# A nanobody against ribosomal protein uS10

The starting nanobody lies along an exposed strand of its target, small ribosomal subunit protein uS10, and reaches over to the neighbouring helix. Every structure and binding outcome described here is computed rather than measured.

Target: MAYKDTGKAPVEAEVAIHRIRITLTSRNVKSLEKVCADLIRGAKEKNLKVKGPVRMPTKTLRITTRKTPCGEGSKTWDRFQMRIHKRLIDLHSPSEIVKQITSISIEPGVEVEVTIADA

Starting nanobody: QVQLQESGGGLVQAGGSLRLSCAASGRTGGLLYMGWFRQAPGKEREFVAAVDLRHGIRYNADSVKGRFTISRDNAKNTVSLQMNSLKPEDTAVYYCAASLIDSLKEGKFAYWGQGTQVTVSS

Predicted starting complex, target first:
Amino acid sequence: MAYKDTGKAPVEAEVAIHRIRITLTSRNVKSLEKVCADLIRGAKEKNLKVKGPVRMPTKTLRITTRKTPCGEGSKTWDRFQMRIHKRLIDLHSPSEIVKQITSISIEPGVEVEVTIADA
Amino acid sequence: QVQLQESGGGLVQAGGSLRLSCAASGRTGGLLYMGWFRQAPGKEREFVAAVDLRHGIRYNADSVKGRFTISRDNAKNTVSLQMNSLKPEDTAVYYCAASLIDSLKEGKFAYWGQGTQVTVSS
């Protein structure tokens, strides 16, 4: 008579949805834009809503050194500039799906940092 | 088998900094992720940061973004967690963890260190 199987097995999102921000930086703007495009395409293929890329202000590093010894001026200085470009992409996704997207899209010279909210 | 050894914990005033290190030894060649979890008294263990050892991608929890930076030294099989602008809420036992599986879920990390205490006083 007694039937005890209530069947309350947790049917739940072991796949939790997180707010994800991907921060990409590179000295090579073409590589940066390619990685961003690949990430957005991958996100859309997985039916994720994606915002971005958002361009952040470019950080410019300036390095001043003396000219090489074969220079002729007595006080000539070389100035070298290095621009570091930064993009942000936001999405809502399980972290495992983001990991798949970012791993496929990696290029040398592009740094990728993933911030997981509500983790 | 992989053994993980944490170091660098301690007591620090709020606003201060600490650097944790985790050295991996043993059969480390199959590891895919190394990172840090923490457990405050009375709370569940939570993800802090990890690095993908193949691709160099760094993952962090939002609660520590901009304050904690994970890094690795491939030559030494070591990951470090630079913790800046520490808050009393960061007080916890910090565990190094490593995974052979391509997942960031806590349950998929097969190797764990013994933990190192970090205490942030006001």

Numbering is sequential along each chain, with no antibody scheme. Binder R58, N60 and D62 pair their backbones with target V112, V114 and I116. Binder I57 and Y59 sit between that strand and the helix, while CDR3 meets the helix at target E96 and K99.

## Between strand and helix

What does Y59W do to a CDR2 site that hydrogen-bonds to target T102 and rests against V114? The replacement is predicted to stabilize the complex, and this variant becomes the working design. Tryptophan gives up the hydrogen bond but covers target V98, K99, V114 and I116, so broader nonpolar contact probably compensates.

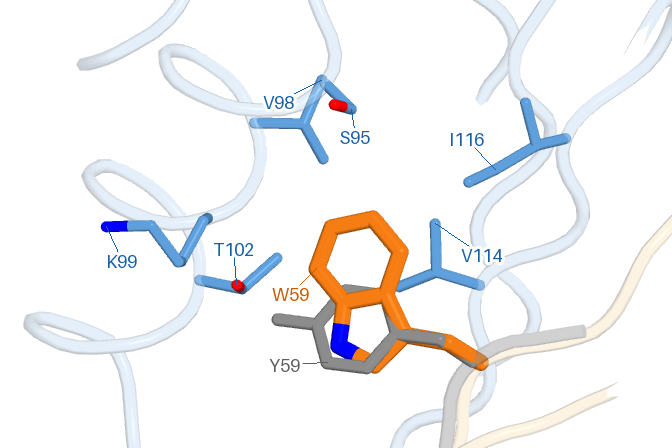
Y59W, with the old side chain gray, the new one orange, and target residues including V98, K99 and V114 blue. Only one of the repeated predictions is pictured each time, with dashes for its possible hydrogen bonds; some don't hold up in repeat predictions, and the text doesn't count them.

How does H55K+W59Y+K105E fare, where H55 touches target I106, W59 spans strand and helix, and K105 grazes target E14? It is predicted to destabilize the complex greatly and is dropped. K55 reaches target S103 and the I104 backbone, while Y59 recovers its original contacts. Binder E105 lies near target E96, and repulsion between these acids may contribute.

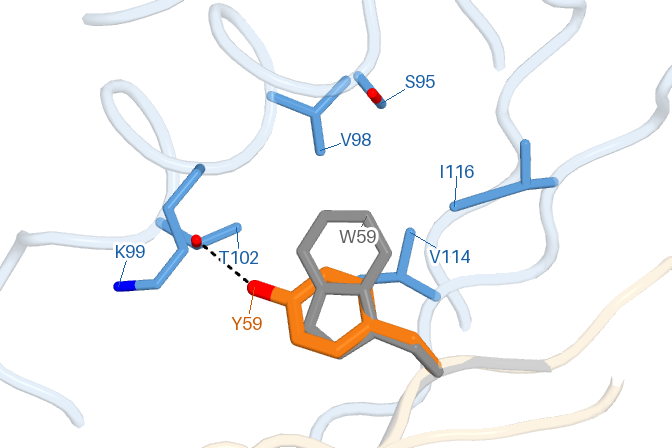
W59Y beside target V98, T102 and V114.

What about H55R+W59Y+G107E, which changes the same CDR2 contacts plus a CDR3 glycine with no lasting target partner? Destabilization is predicted, so the working design stands. R55 meets target S103 and the T102 backbone, but target K99 loses its packing with binder Y33 and its salt bridge with binder D102. Those losses may matter, though no single replacement can be blamed.

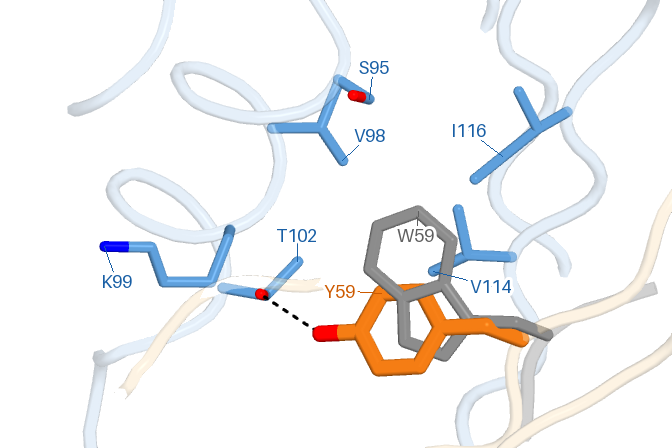
W59Y with target K99, T102 and I116.

What follows from Y33H+G56N+I57L, when Y33 in CDR1 leans on target K99, G56 has no steady partner, and I57 touches target T102, I106 and V112? The variant is predicted to destabilize the complex and is set aside. H33 hydrogen-bonds to target K99, and N56 to target E111 and the V110 backbone. However, L57 loses target T102, and binder R58 loses a salt bridge to target E113. The new polar bonds apparently do not make up the difference.

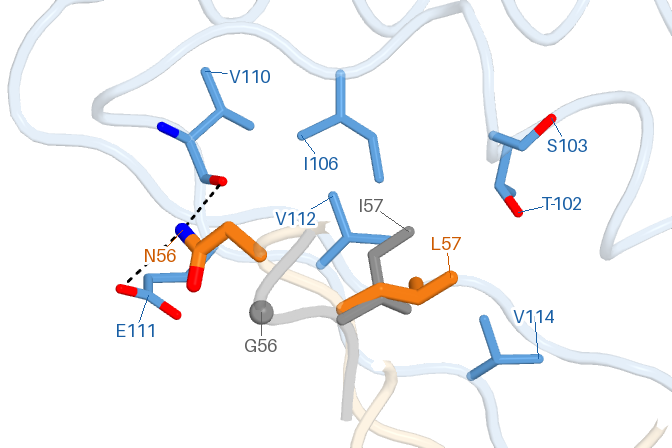
I57L and G56N near target T102, I106, E111 and V112.

## Around target E96 and K99

How does Y33L+K105L+G107E play out, given that Y33 contacts target K99, K105 brushes target E14, and G107 is unengaged? Predicted to stabilize the complex, it becomes the working design. L33 still touches target K99, which gains a salt bridge with binder D52 and packing from binder L104. L105 settles against target E96. This closer hold on the helix plausibly outweighs placing E107 near the like-charged target E14.

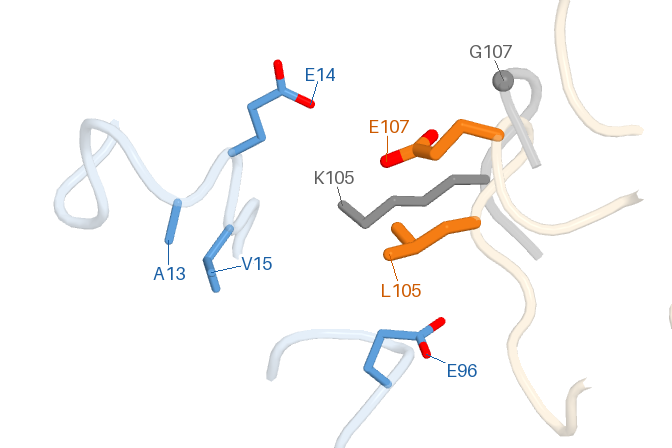
K105L and G107E with target E14 and E96.

What happens with D52M+G56N+L105F, where D52 pairs with target K99, G56 skims target V112, and L105 rests on target E96? Severe destabilization is predicted, and the variant is discarded. It has no reliable modelled placement, but methionine cannot form the salt bridge, which is one possible cause.

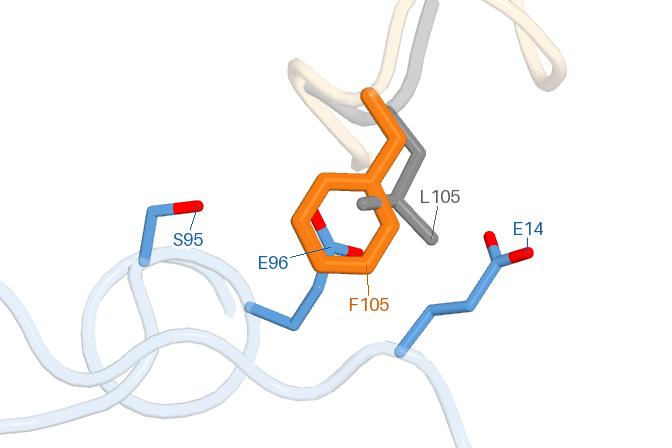
L105F, laid onto the earlier design's pose, near target E14 and E96.

And D52S+S103N+L105Y, which alters the same K99 bridge and E96 packing, along with binder S103's hydrogen bond to target E96? This is also predicted to destabilize the complex greatly and is not kept. Its contacts are uncertain. Losing the acid at binder position 52 or adding a ring at 105 could each contribute.

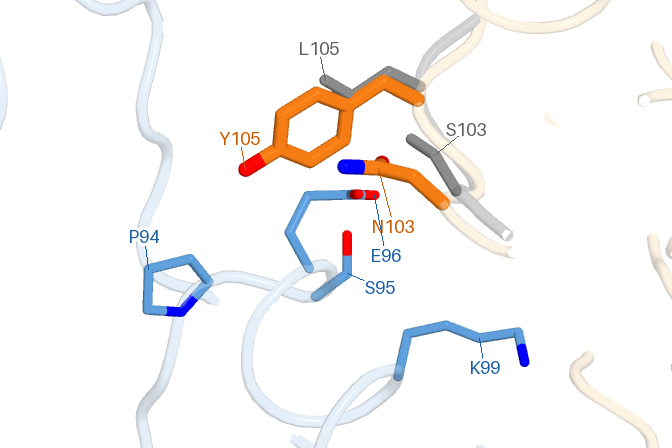
L105Y and S103N, overlaid on the earlier pose, beside target E96 and K99.

## The CDR2 contact surface

What comes of L33V+H55R+W59Y, with L33 against target K99, H55 just reaching target S103, and W59 covering strand and helix? The combination is predicted to stabilize the complex and is carried forward as the working design. V33 only brushes target K99. Y59 packs against target K99 and V114 and hydrogen-bonds to T102. R55 contacts target S103 and the I104 backbone, despite the nearby positive charge of K99. Since H55R+W59Y also appears in an unfavorable variant, its value seems to depend on the surrounding residues.

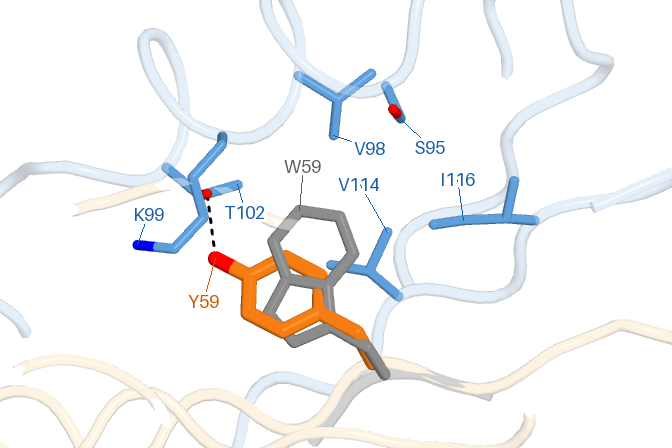
W59Y among target K99, T102 and V114.

How does R55S+G56L+I57L fare, when R55 holds target S103 and I104, G56 grazes target V112, and I57 touches target T102, I106 and V112? A large predicted destabilization rules it out. L57 keeps those partners, but neither S55 nor L56 engages the target steadily, and binder R58 loses its backbone bond to target V112. The loop probably fits less well against the strand.

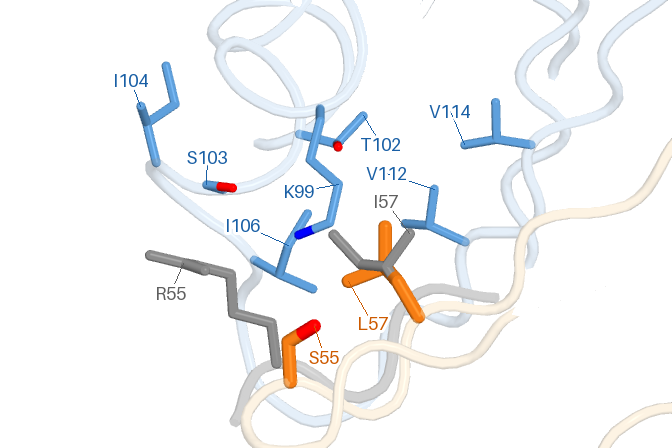
I57L and R55S near target S103, I104, I106 and V112.

What does Y59S do alone, at the tyrosine touching target K99, T102 and V114? It is predicted to destabilize the complex sharply, so tyrosine stays. No dependable pose emerges, but serine is probably too small to fill the space between strand and helix.

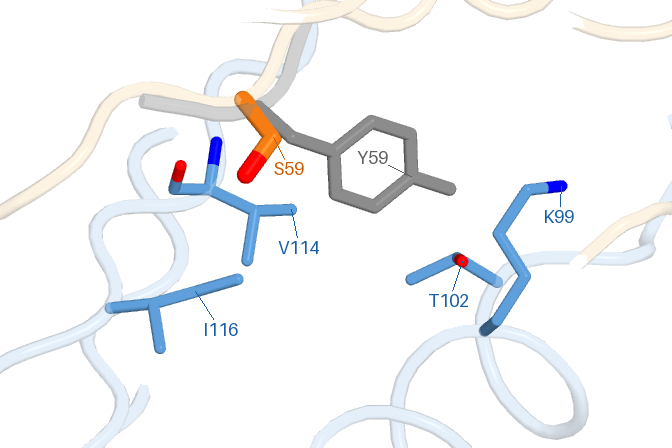
Y59S, placed on the earlier pose, with target K99, T102 and V114.

What about D52N+I57F+D102N, which changes both acids paired with target K99 and the isoleucine against target I106? Strong destabilization is predicted, leaving the working design unchanged. The binding geometry is unresolved. Asparagine resembles aspartate in shape but lacks its charge, so weaker attraction to K99 is plausible, as is crowding by F57.

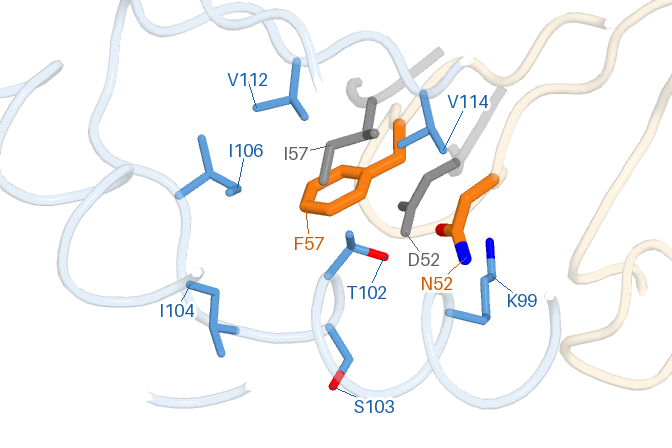
I57F and D52N beside target K99, I106 and V112.

How does Y59M compare, putting a flexible chain where the ring meets target K99, T102 and V114? It is predicted to destabilize the complex greatly and is dropped. Methionine still touches K99 and V114 but loses the T102 hydrogen bond, and binder L104 loses its backbone bond to target E96. Tryptophan serves without the T102 bond, so the missing aromatic ring is the likelier explanation.

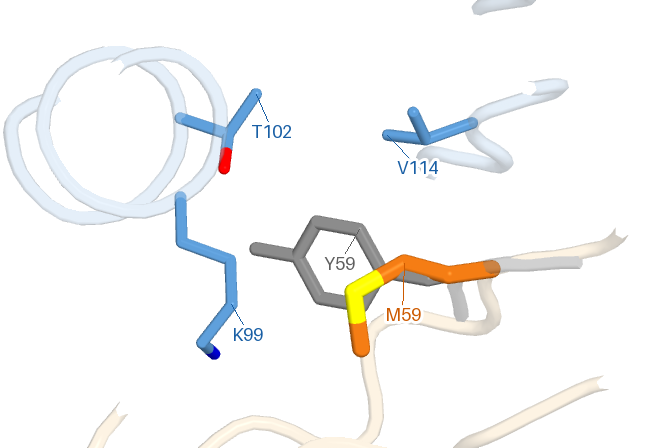
Y59M against target K99, T102 and V114.

What results from D52E+I57F+Y59Q, at the salt bridge to target K99 and the packing on target I106, V112 and V114? The prediction is a much less stable complex, and the variant is not retained. Although its pose is uncertain, glutamate preserves the charge, so its extra length, the bulk of F57 or the lost ring at 59 may be responsible.

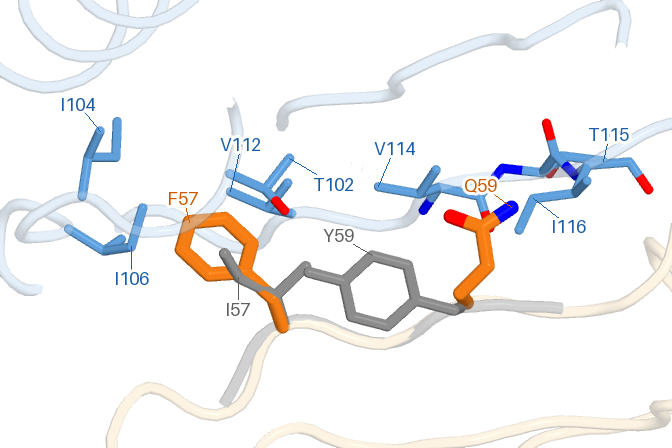
I57F and Y59Q, superimposed on the earlier pose, near target T102, I106 and V114.

## The strand pairing and its flanking loops

What does G56F+R58K+D102K do, where G56 skims target V112, R58 pairs with the target strand, and D102 bonds to target K99 and S103? It is predicted to destabilize the complex severely and is discarded. No trustworthy arrangement is found, though putting a positive charge beside target K99 is a likely liability.

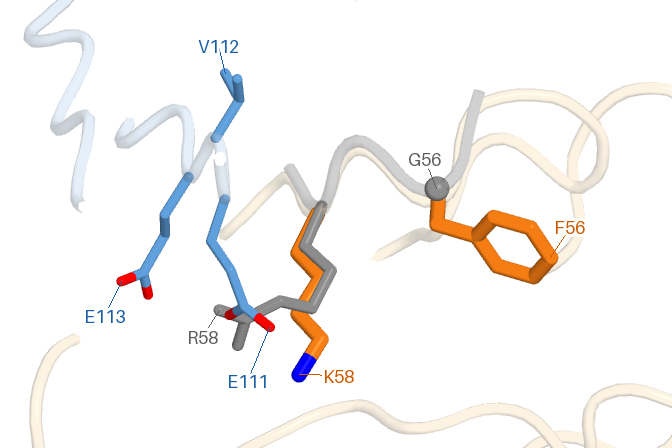
R58K and G56F by target E111, V112 and E113.

And G56Y+R58K+L105F, which changes those same strand contacts and the leucine resting on target E96? Again a large destabilization is predicted, and the working design holds. Each new residue keeps its predecessor's contacts, but binder D102 loses its hydrogen bond to target S103, and binder L104 its bond to target E96. CDR3 may shift, although the contacts hardly explain so large an effect.

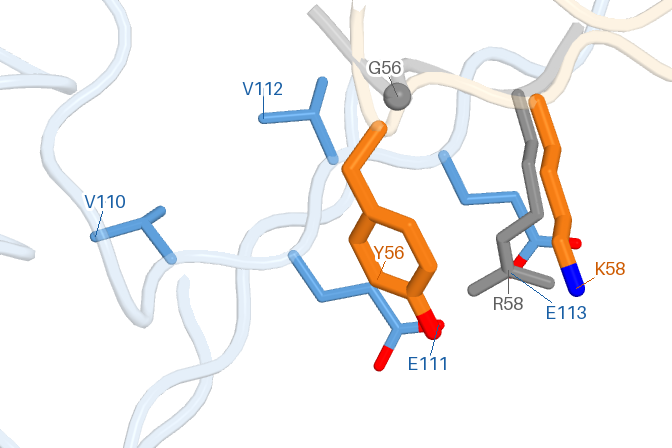
R58K and G56Y alongside target V110, E111, V112 and E113.

How does R55Y+I57Y+R58K fare, replacing residues that respectively meet target S103, pack against target I106 and pair with the target strand? It is predicted to destabilize the complex greatly and is set aside. Without a reliable pose, crowding from the added rings is only a possibility.

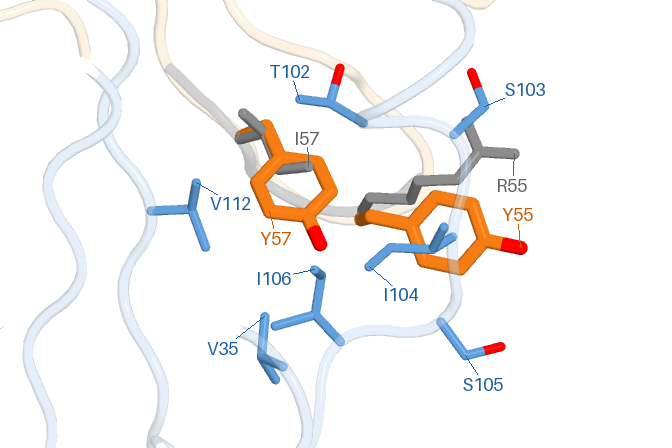
I57Y and R55Y, laid over the earlier pose, near target S103, I106 and V112.

What happens with Y59S+D102Y+L104Q, where all three original residues touch target K99 and the L104 backbone bonds to target E96? Heavy destabilization is predicted, so it is not adopted. Its placement is uncertain. Y59S alone is already very damaging in the predictions, so the CDR3 replacements cannot be judged separately.

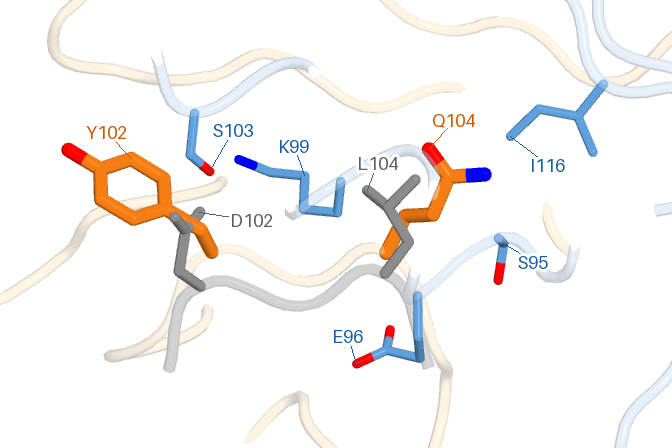
D102Y and L104Q, mapped onto the earlier pose, with target E96, K99 and S103.

## The whole interface

The best design is the one reached with L33V+H55R+W59Y. It differs from the start by Y33V+H55R+K105L+G107E and is predicted to form a far more stable complex, with a confidently modelled interface.

Final nanobody: QVQLQESGGGLVQAGGSLRLSCAASGRTGGLLVMGWFRQAPGKEREFVAAVDLRRGIRYNADSVKGRFTISRDNAKNTVSLQMNSLKPEDTAVYYCAASLIDSLLEEKFAYWGQGTQVTVSS

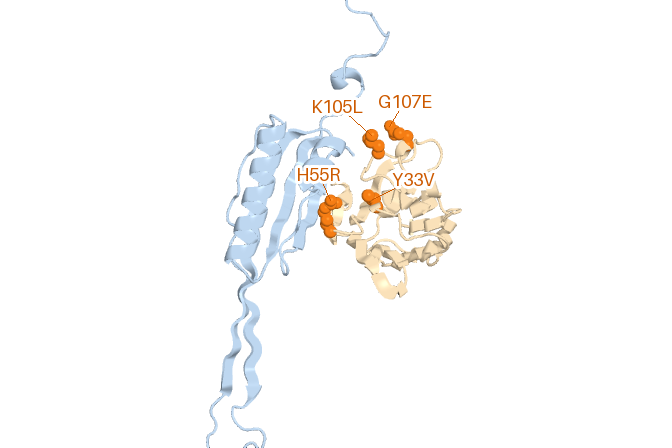
The final complex, with the target pale blue, the binder pale orange, and side chains that differ from the start as orange spheres.

The predictions favor a binder that pairs its backbone at R58, N60 and D62 with the target strand and places an aromatic residue at 59, tyrosine or tryptophan depending on its neighbours. That ring has the clearest support, because single replacements test it.

Combined replacements suggest keeping the acids D52 and D102 around target K99, and binder S103, L104 and L105 against target E96. They also point to a compact, nonpolar I57 beside a small G56, with R55 reaching the target backbone. The predictions disfavor losing the ring at binder position 59 and, less certainly, removing those acids, adding bulk at 56 or 57, or putting an acid or an aromatic ring at 105.